User: The target is a bacterial PIN domain-containing protein.

Target sequence: MEQKIIDTNIILRFLTKDDESLYRRAVDIFRKAESGEYRLVVKPIVVAEVAFVLESFYKQKRLQIADALKVFLSQKWLKVEERKVLLSLWGSYEDGQHFVDSYLLATAREQKVGLLTFDKQLSKQI

Starting binder: NQKPKGQYTPQERLARRAQARSLYRGFRSFLNRFKRVQLAGIAGASRARRARERARLNASIARLLARFRRRLEDRYGD

The two are predicted to dock like this:
Amino acid sequence: MEQKIIDTNIILRFLTKDDESLYRRAVDIFRKAESGEYRLVVKPIVVAEVAFVLESFYKQKRLQIADALKVFLSQKWLKVEERKVLLSLWGSYEDGQHFVDSYLLATAREQKVGLLTFDKQLSKQI
Amino acid sequence: NQKPKGQYTPQERLARRAQARSLYRGFRSFLNRFKRVQLAGIAGASRARRARERARLNASIARLLARFRRRLEDRYGD
Repeated sequence: MEQKIIDTNIILRFLTKDDESLYRRAVDIFRKAESGEYRLVVKPIVVAEVAFVLESFYKQKRLQIADALKVFLSQKWLKVEERKVLLSLWGSYEDGQHFVDSYLLATAREQKVGLLTFDKQLSKQI
Repeated sequence: NQKPKGQYTPQERLARRAQARSLYRGFRSFLNRFKRVQLAGIAGASRARRARERARLNASIARLLARFRRRLEDRYGD
């Protein structure tokens, strides 16, 4: 089965529906992947960009962002790199932690290693 | 609450450009932090693999920044 890396804009058009034509095209792309025509690969940097753009550009609330991305990244027909990390980081994110620090904390927990940081807020979550 | 293009005052245009610059710098900083975390995750890999991944991340970040600049121009442009 052919693998294709999914671009940030496809995810953003699907989640925001800010352009009806591009939304319908995104739905068609996902429908074909769900049917097994190809496998969509989701890279961690794409998830990071989606979260940043939704929060900073679209001004969505963190709870809304976390809920949408948890549902999206849970789809079994997606090949999500680091899926466990990318699903587990949202608690810290919802509590106000920066995305990258939430990702770091989730990574350290998944790898069962300590996290050394000078950031007092992040230290409290270790 | 955006006005149609050309209906912002000079002071409003200055503030909008400053906001766009702030968002761009924030996104660049965010992407560079994410890159550092990704590369730290492969610190035990070969020198060749680390070099390839750094190059891949740099190319991705360059494309993402260029696209984000276009988003900012579309929303905050004069």

Reply: Every structure and outcome here is a computed prediction, not a measurement.

User: First step, F30V with R71Y: good idea or bad idea for binding?

Reply: Predicted binding drops, so the starting design remains the current lead. In binder helix 1, Phe30 nestles against the target's Ala48, Phe52, Phe99 and Val100. In helix 2, Arg71 hydrogen-bonds to target Asn9, pairs with Glu49 and touches Phe57. The variant has no reliable placement. Valine's smaller size or tyrosine's lack of charge could be responsible.

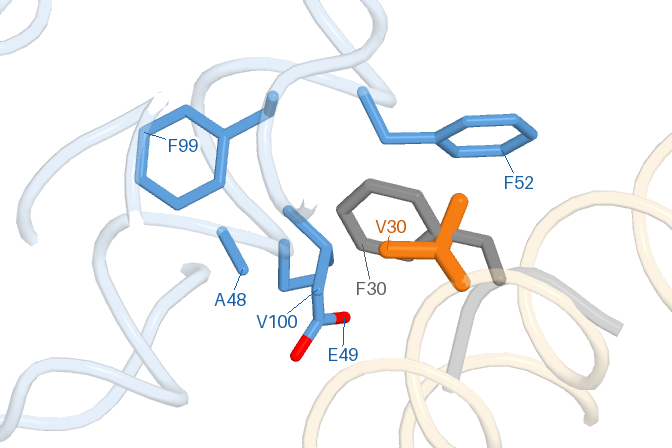
F30V near target Ala48, Phe52, Phe99 and Val100, with the old side chain gray, the new one orange and target residues blue. Only one of the repeated predictions is pictured each time, with dashes for its possible hydrogen bonds; the discussion ignores those that don't recur across predictions.

User: Suppose L23Q and Q38L were introduced. What would happen?

Reply: Little change is predicted, and neither is kept. Both sit in helix 1. Binder position 23 only grazes the target with either side chain, while Leu38 trades glutamine's hydrogen bond to target Tyr103 for nonpolar contact with it. Binder Phe68 also leaves target Phe52.

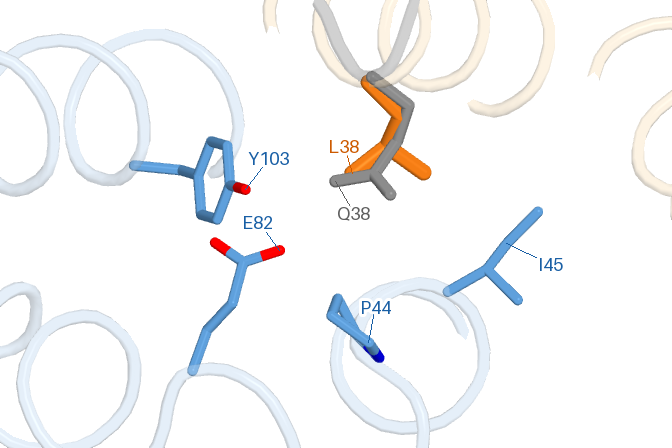
Q38L beside target Pro44, Ile45, Glu82 and Tyr103.

User: Is the variant with Q38L and S60E worse at binding than the current lead?

Reply: No, it's predicted to be far better, and it becomes the current lead. Leu38 again rests on target Tyr103. In helix 2, Ser60 had no consistent partner, but the longer Glu60 reaches target Ile45, and binder Leu72 gains contact with target Phe57. S60E may drive the gain, unless L23Q previously masked a benefit from Leu38.

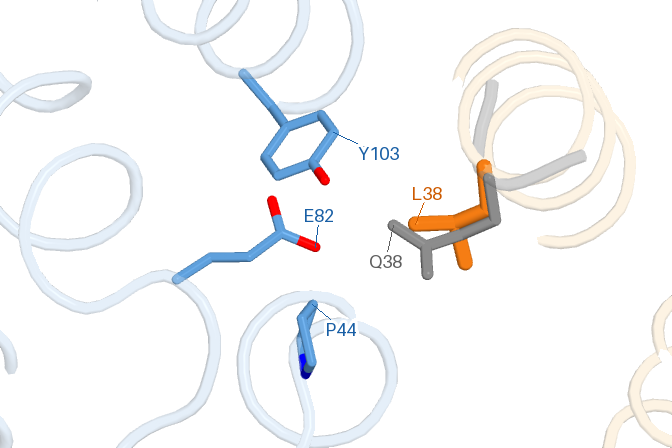
Q38L with target Pro44, Glu82 and Tyr103.

User: Do R33N and R67Y improve binding?

Reply: No, predicted binding is much worse, so both are dropped. Binder Arg33, in helix 1, touches target Val100 and forms a salt bridge with Asp101. Arg67, in helix 2, bridges to target Asp7 and Glu49. Neutral replacements cannot make these charge pairs, and no dependable complex emerges, though the losses may not matter equally.

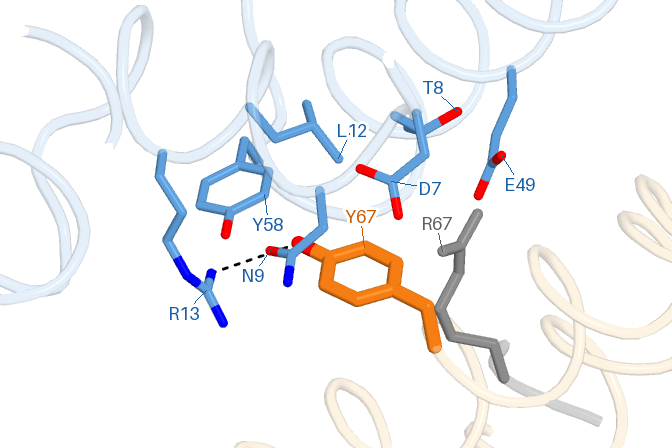
R67Y among target Asp7, Asn9 and Glu49.

User: Could L23D and R75Y boost affinity?

Reply: No, they likely reduce it sharply, and the current lead stays. Binder Leu23 now lies against target Ser56, while Arg75, late in helix 2, rests on target Phe57 and hydrogen-bonds to its backbone. The variant's position is unresolved. Aspartate may bring unwelcome charge, or rigid tyrosine may be unable to copy arginine's reach.

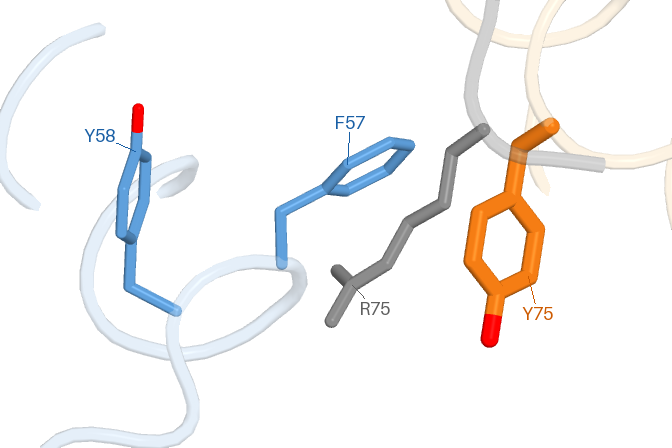
R75Y beside target Phe57 and Tyr58.

User: Predict the effect of F34L and R75Y on complex formation.

Reply: It is predicted to be strongly disfavoured, again without a settled placement, so neither is kept. Phe34, in binder helix 1, fills a hydrophobic patch of target Pro44, Ile45, Ala48, Phe99, Val100 and Tyr103. Leucine offers less surface, but R75Y is common to this step and the previous one, making it a suspect.

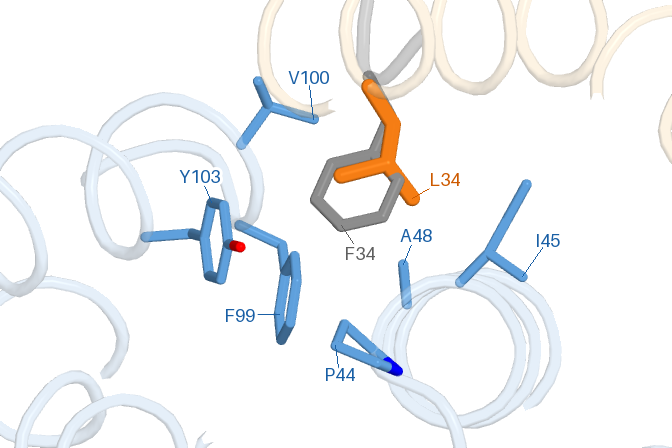
F34L facing target Pro44, Ile45, Ala48, Phe99, Val100 and Tyr103.

User: F34A with L72R: good or bad for binding?

Reply: Predicted binding falls steeply, and the current lead stands. Alanine strips binder position 34 of its ring, while arginine puts a charge where helix 2's Leu72 meets target Phe57. The model finds no convincing arrangement, plausibly because hydrophobic contact suffers on both helices.

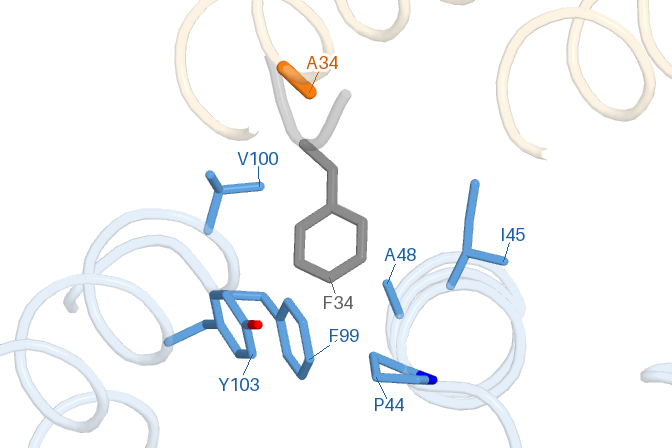
F34A laid onto the earlier design's pose, near target Ile45, Ala48, Val100 and Tyr103.

User: Suppose we introduce G26Q and R71Q?

Reply: Binding is expected to weaken greatly, so both are discarded. In helix 1, Gln26 contacts target Phe52 more fully than glycine did. But binder Gln71 only brushes target Asn9 and Phe57, losing arginine's hydrogen bond and its salt bridge to Glu49. Binder Leu64 and Phe68 also lose target Ile45 and Val53, respectively, suggesting that helix 2 loosens.

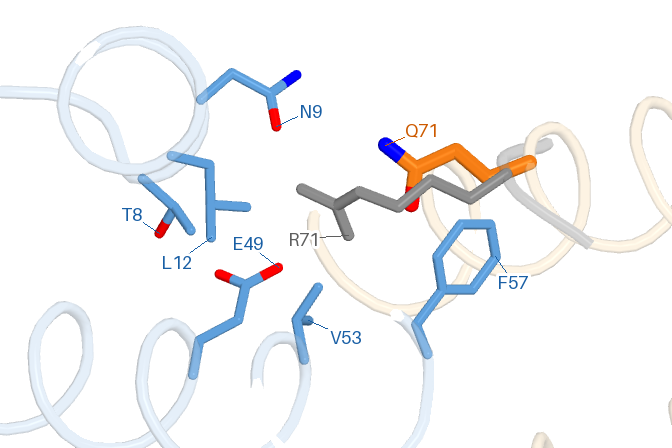
R71Q near target Asn9, Glu49 and Phe57.

User: Is the F68M, L72F variant worse than the current lead?

Reply: Yes, far worse by prediction, so it is set aside. In helix 2, Met68 contacts target Phe52 and Phe57 instead of Val53, and Phe72 fails to hold leucine's contact with Phe57. Binder Ile61 and Arg67 gain contacts, while Leu23 and Glu60 lose theirs. Preserving hydrophobicity seems insufficient when the shapes change.

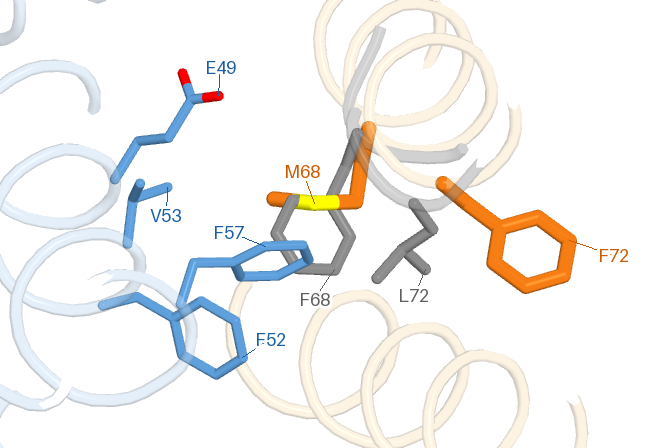
F68M and L72F by target Phe52, Val53 and Phe57.

User: Do R33I and L38I improve binding?

Reply: No, predicted binding is much poorer, and neither carries forward. Binder Ile33 cannot pair with target Asp101, and Ile38 reshapes the side chain lying on target Tyr103. No trustworthy complex is modelled. Isoleucine branches close to the backbone, which may suit this helix poorly.

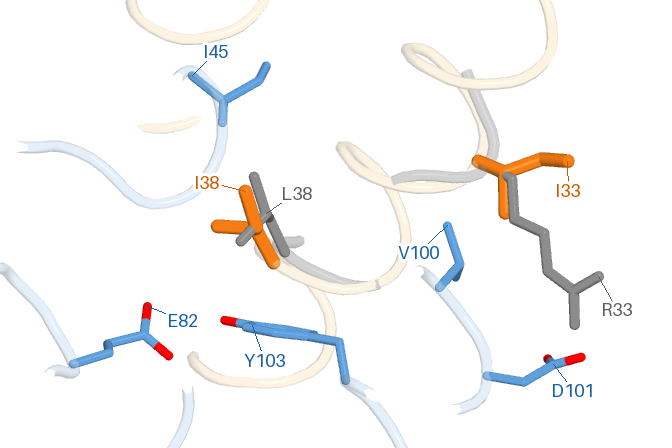
R33I and L38I with target Val100, Asp101 and Tyr103.

User: Could R33S and E60Y raise affinity?

Reply: No, they likely lower it, leaving the current lead in place. Binder Ser33 keeps contact with target Val100 but loses the Asp101 salt bridge. Tyr60 touches target Ile45 as glutamate did, yet binder Leu64 loses that residue, perhaps crowded by the ring. Binder Phe68 gains target Phe57, apparently without compensating.

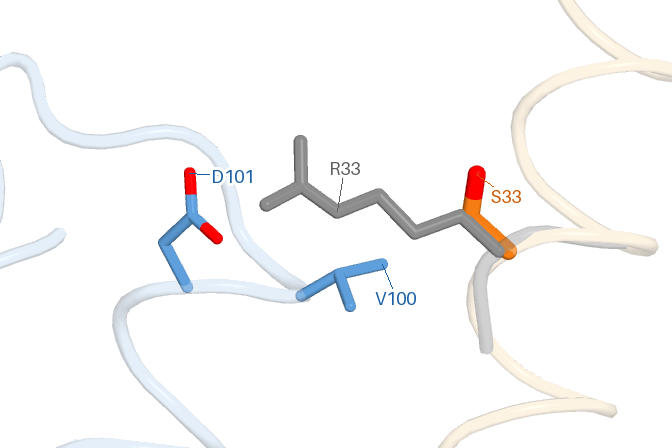
R33S next to target Val100 and Asp101.

User: What do F30Y and G41Q do to complex formation?

Reply: They are predicted to favour it, and both enter the current lead. Binder Tyr30 keeps phenylalanine's contacts and adds a hydrogen bond to the backbone of target Ala48. Further along helix 1, Gly41 had no regular partner, whereas Gln41 lies against target Tyr103 and hydrogen-bonds to it. Either addition could explain the gain.

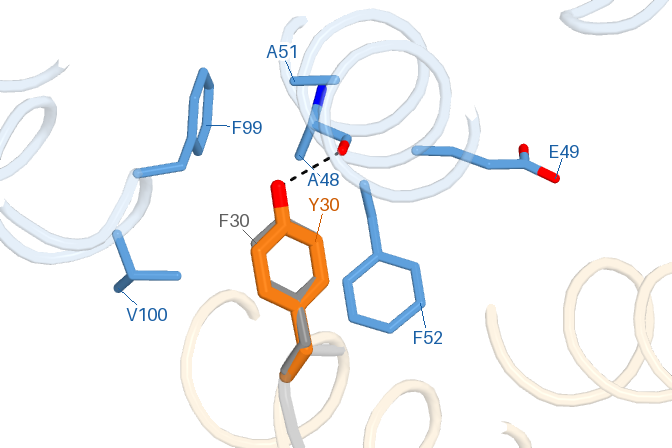
F30Y among target Ala48, Phe52, Phe99 and Val100.

User: Y30I with Q41N: good or bad idea?

Reply: Predicted binding drops heavily, with no clear placement, so both are rejected. Isoleucine removes binder Tyr30's ring and hydroxyl, and the shorter Asn41 may not reach target Tyr103. Together with F30V, this hints that position 30 needs an aromatic ring.

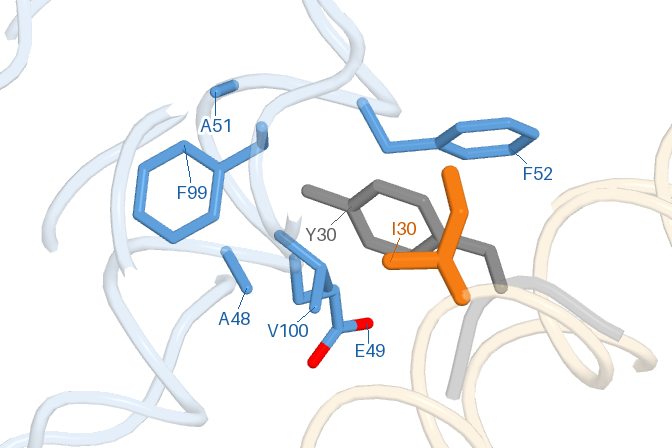
Y30I near target Ala48, Phe52, Phe99 and Val100.

User: Suppose R33E and L64M go in. What happens?

Reply: Binding would likely improve, and this becomes the current lead. In helix 2, Met64 keeps leucine's contacts with target Ile45 and Glu49 and adds Val46. Binder Arg56, Leu57 and Phe68 gain contact with target Lys43, Ile45 and Phe57, respectively, though Arg67 leaves Asn9. Binder Glu33 still touches target Val100 but sits near the like-charged Asp101. That salt bridge therefore looks dispensable, with better packing perhaps outweighing the repulsion.

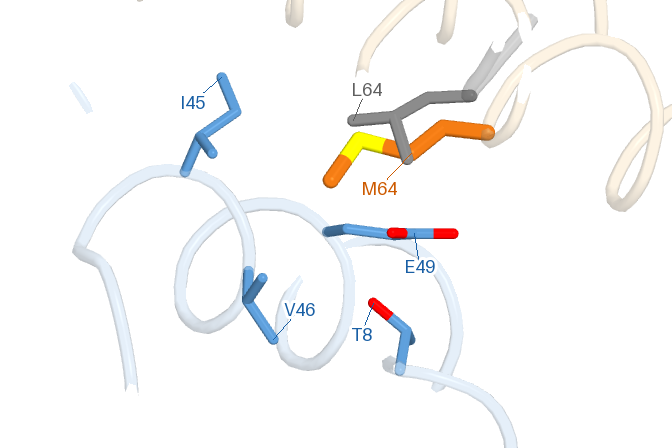
L64M against target Ile45, Val46 and Glu49.

User: Is the E33Y, F34L variant worse than the current lead?

Reply: No, their predicted binding is comparable, and the current lead is retained. Binder Tyr33 hydrogen-bonds to target Asp101 and adds contact with His98, while Leu34 loses target Pro44, Ala48 and Phe99. Binder Arg71 gains a salt bridge to Glu49, and Leu57 leaves Ile45. Gains and losses may cancel. Leucine's tolerability here strengthens the earlier suspicion of R75Y.

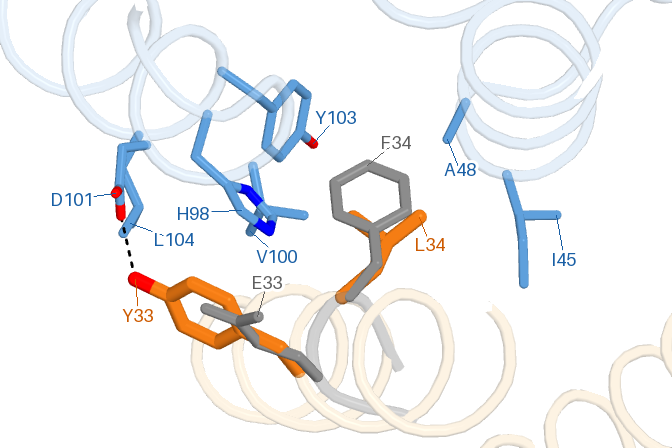
F34L and E33Y with target Ile45, His98, Val100, Asp101 and Tyr103.

User: Do L38I and Q41W improve binding?

Reply: No, they are predicted to make it much worse, and are dropped. Binder Ile38 scarcely reaches target Tyr103, and Trp41 abandons it for Thr107, Ala108, Gln111 and Val113. The packing gained by binder Arg56, Leu57 and Phe68 also disappears, although Arg67 regains Asn9. The new surface apparently cannot replace a good fit around Tyr103.

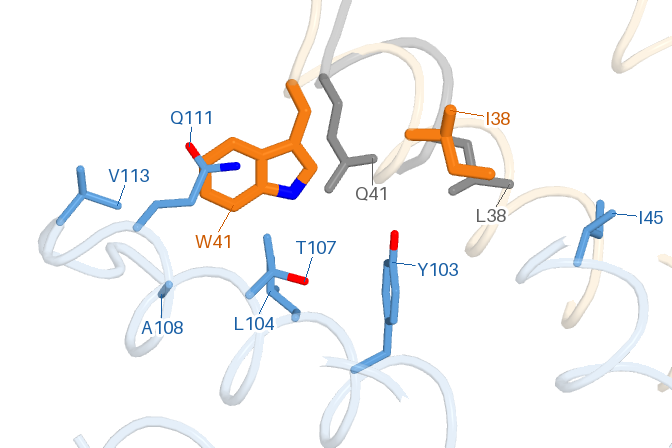
Q41W and L38I near target Tyr103, Thr107, Ala108, Gln111 and Val113.

User: Could F27Y and R75H strengthen binding?

Reply: No, a large loss is predicted, so the current lead holds. In helix 1, Tyr27 keeps contact with target Glu49 and Phe52 and adds a hydrogen bond to Glu49. But binder His75 loses the bond to target Phe57's backbone, Phe68 and Leu72 leave Phe57, and binder Leu57 leaves Ile45. As with R75Y, replacing arginine may unseat this end of helix 2.

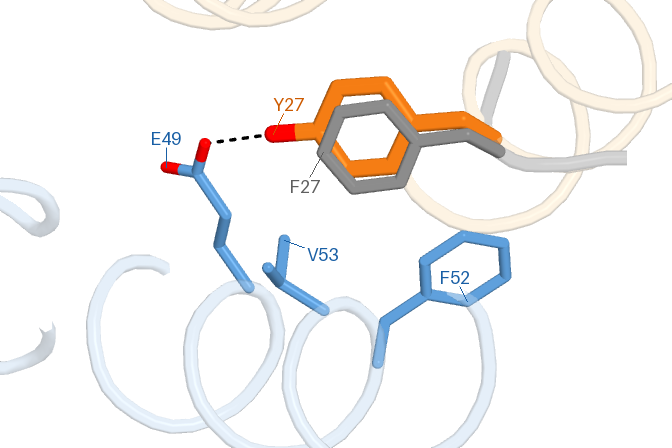
F27Y beside target Glu49, Phe52 and Val53.

User: Predict how Q41I and M64S affect complex formation.

Reply: It is predicted to be greatly disfavoured, and neither is adopted. Binder Ile41 touches target Tyr103 but cannot hydrogen-bond to it. Ser64 hydrogen-bonds to target Glu49 but gives up methionine's packing, including Ile45 and Val46, probably a poor exchange on this nonpolar patch.

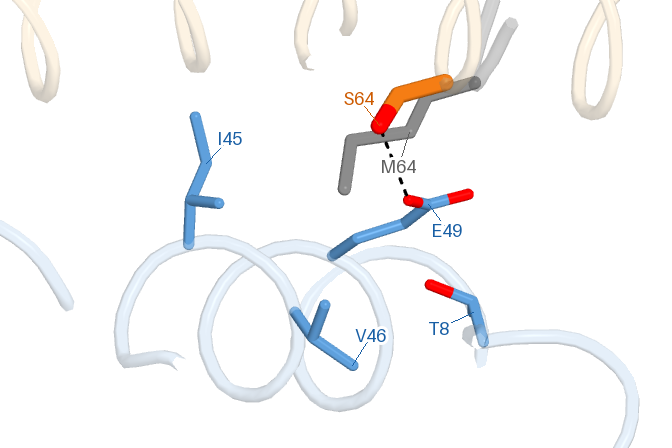
M64S by target Ile45, Val46 and Glu49.

User: Which design is best overall?

Reply: The one carrying F30Y, R33E, Q38L, G41Q, S60E and L64M, predicted to bind far better than the start, with a confidently modelled interface.

Final binder: NQKPKGQYTPQERLARRAQARSLYRGFRSYLNEFKRVLLAQIAGASRARRARERARLNAEIARMLARFRRRLEDRYGD

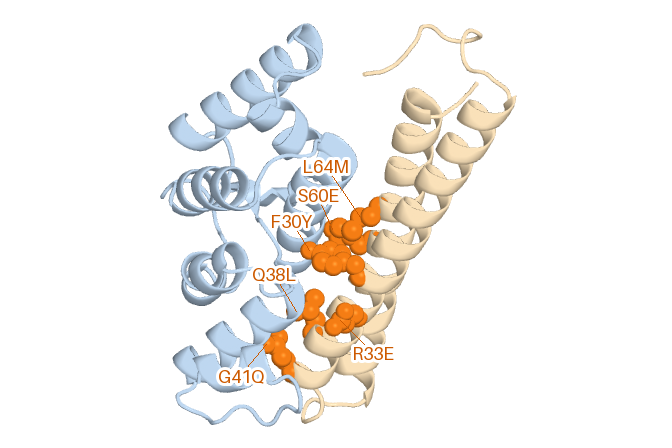
The final complex, with the target pale blue, the binder pale orange and side chains that differ from the start as orange spheres.

User: What does this target want from a binder?

Reply: On binder helix 1, the predictions favour aromatic rings at 27, 30 and 34, covering the target surface around Ala48, Phe52 and Val100. Tyr30 adds a backbone hydrogen bond, and leucine can be tolerated at 34. Val37, Leu38 and a hydrogen-bonding Gln41 gather around target Tyr103. Position 33 need not be positive.

On helix 2, they favour Glu60 and a long, nonpolar Met64 over target Ile45, with Phe68 and Leu72 against target Phe57. Binder Arg67 pairs with target Asp7 and Glu49, Arg71 bonds to Asn9, and Arg75 bonds to Phe57's backbone.

Because mutations came in pairs, individual blame is uncertain. Still, the predictions argue against replacing those three arginines, shrinking 30 or 64, using alanine at 34 or isoleucine at 38, or giving up the bond between binder Gln41 and target Tyr103.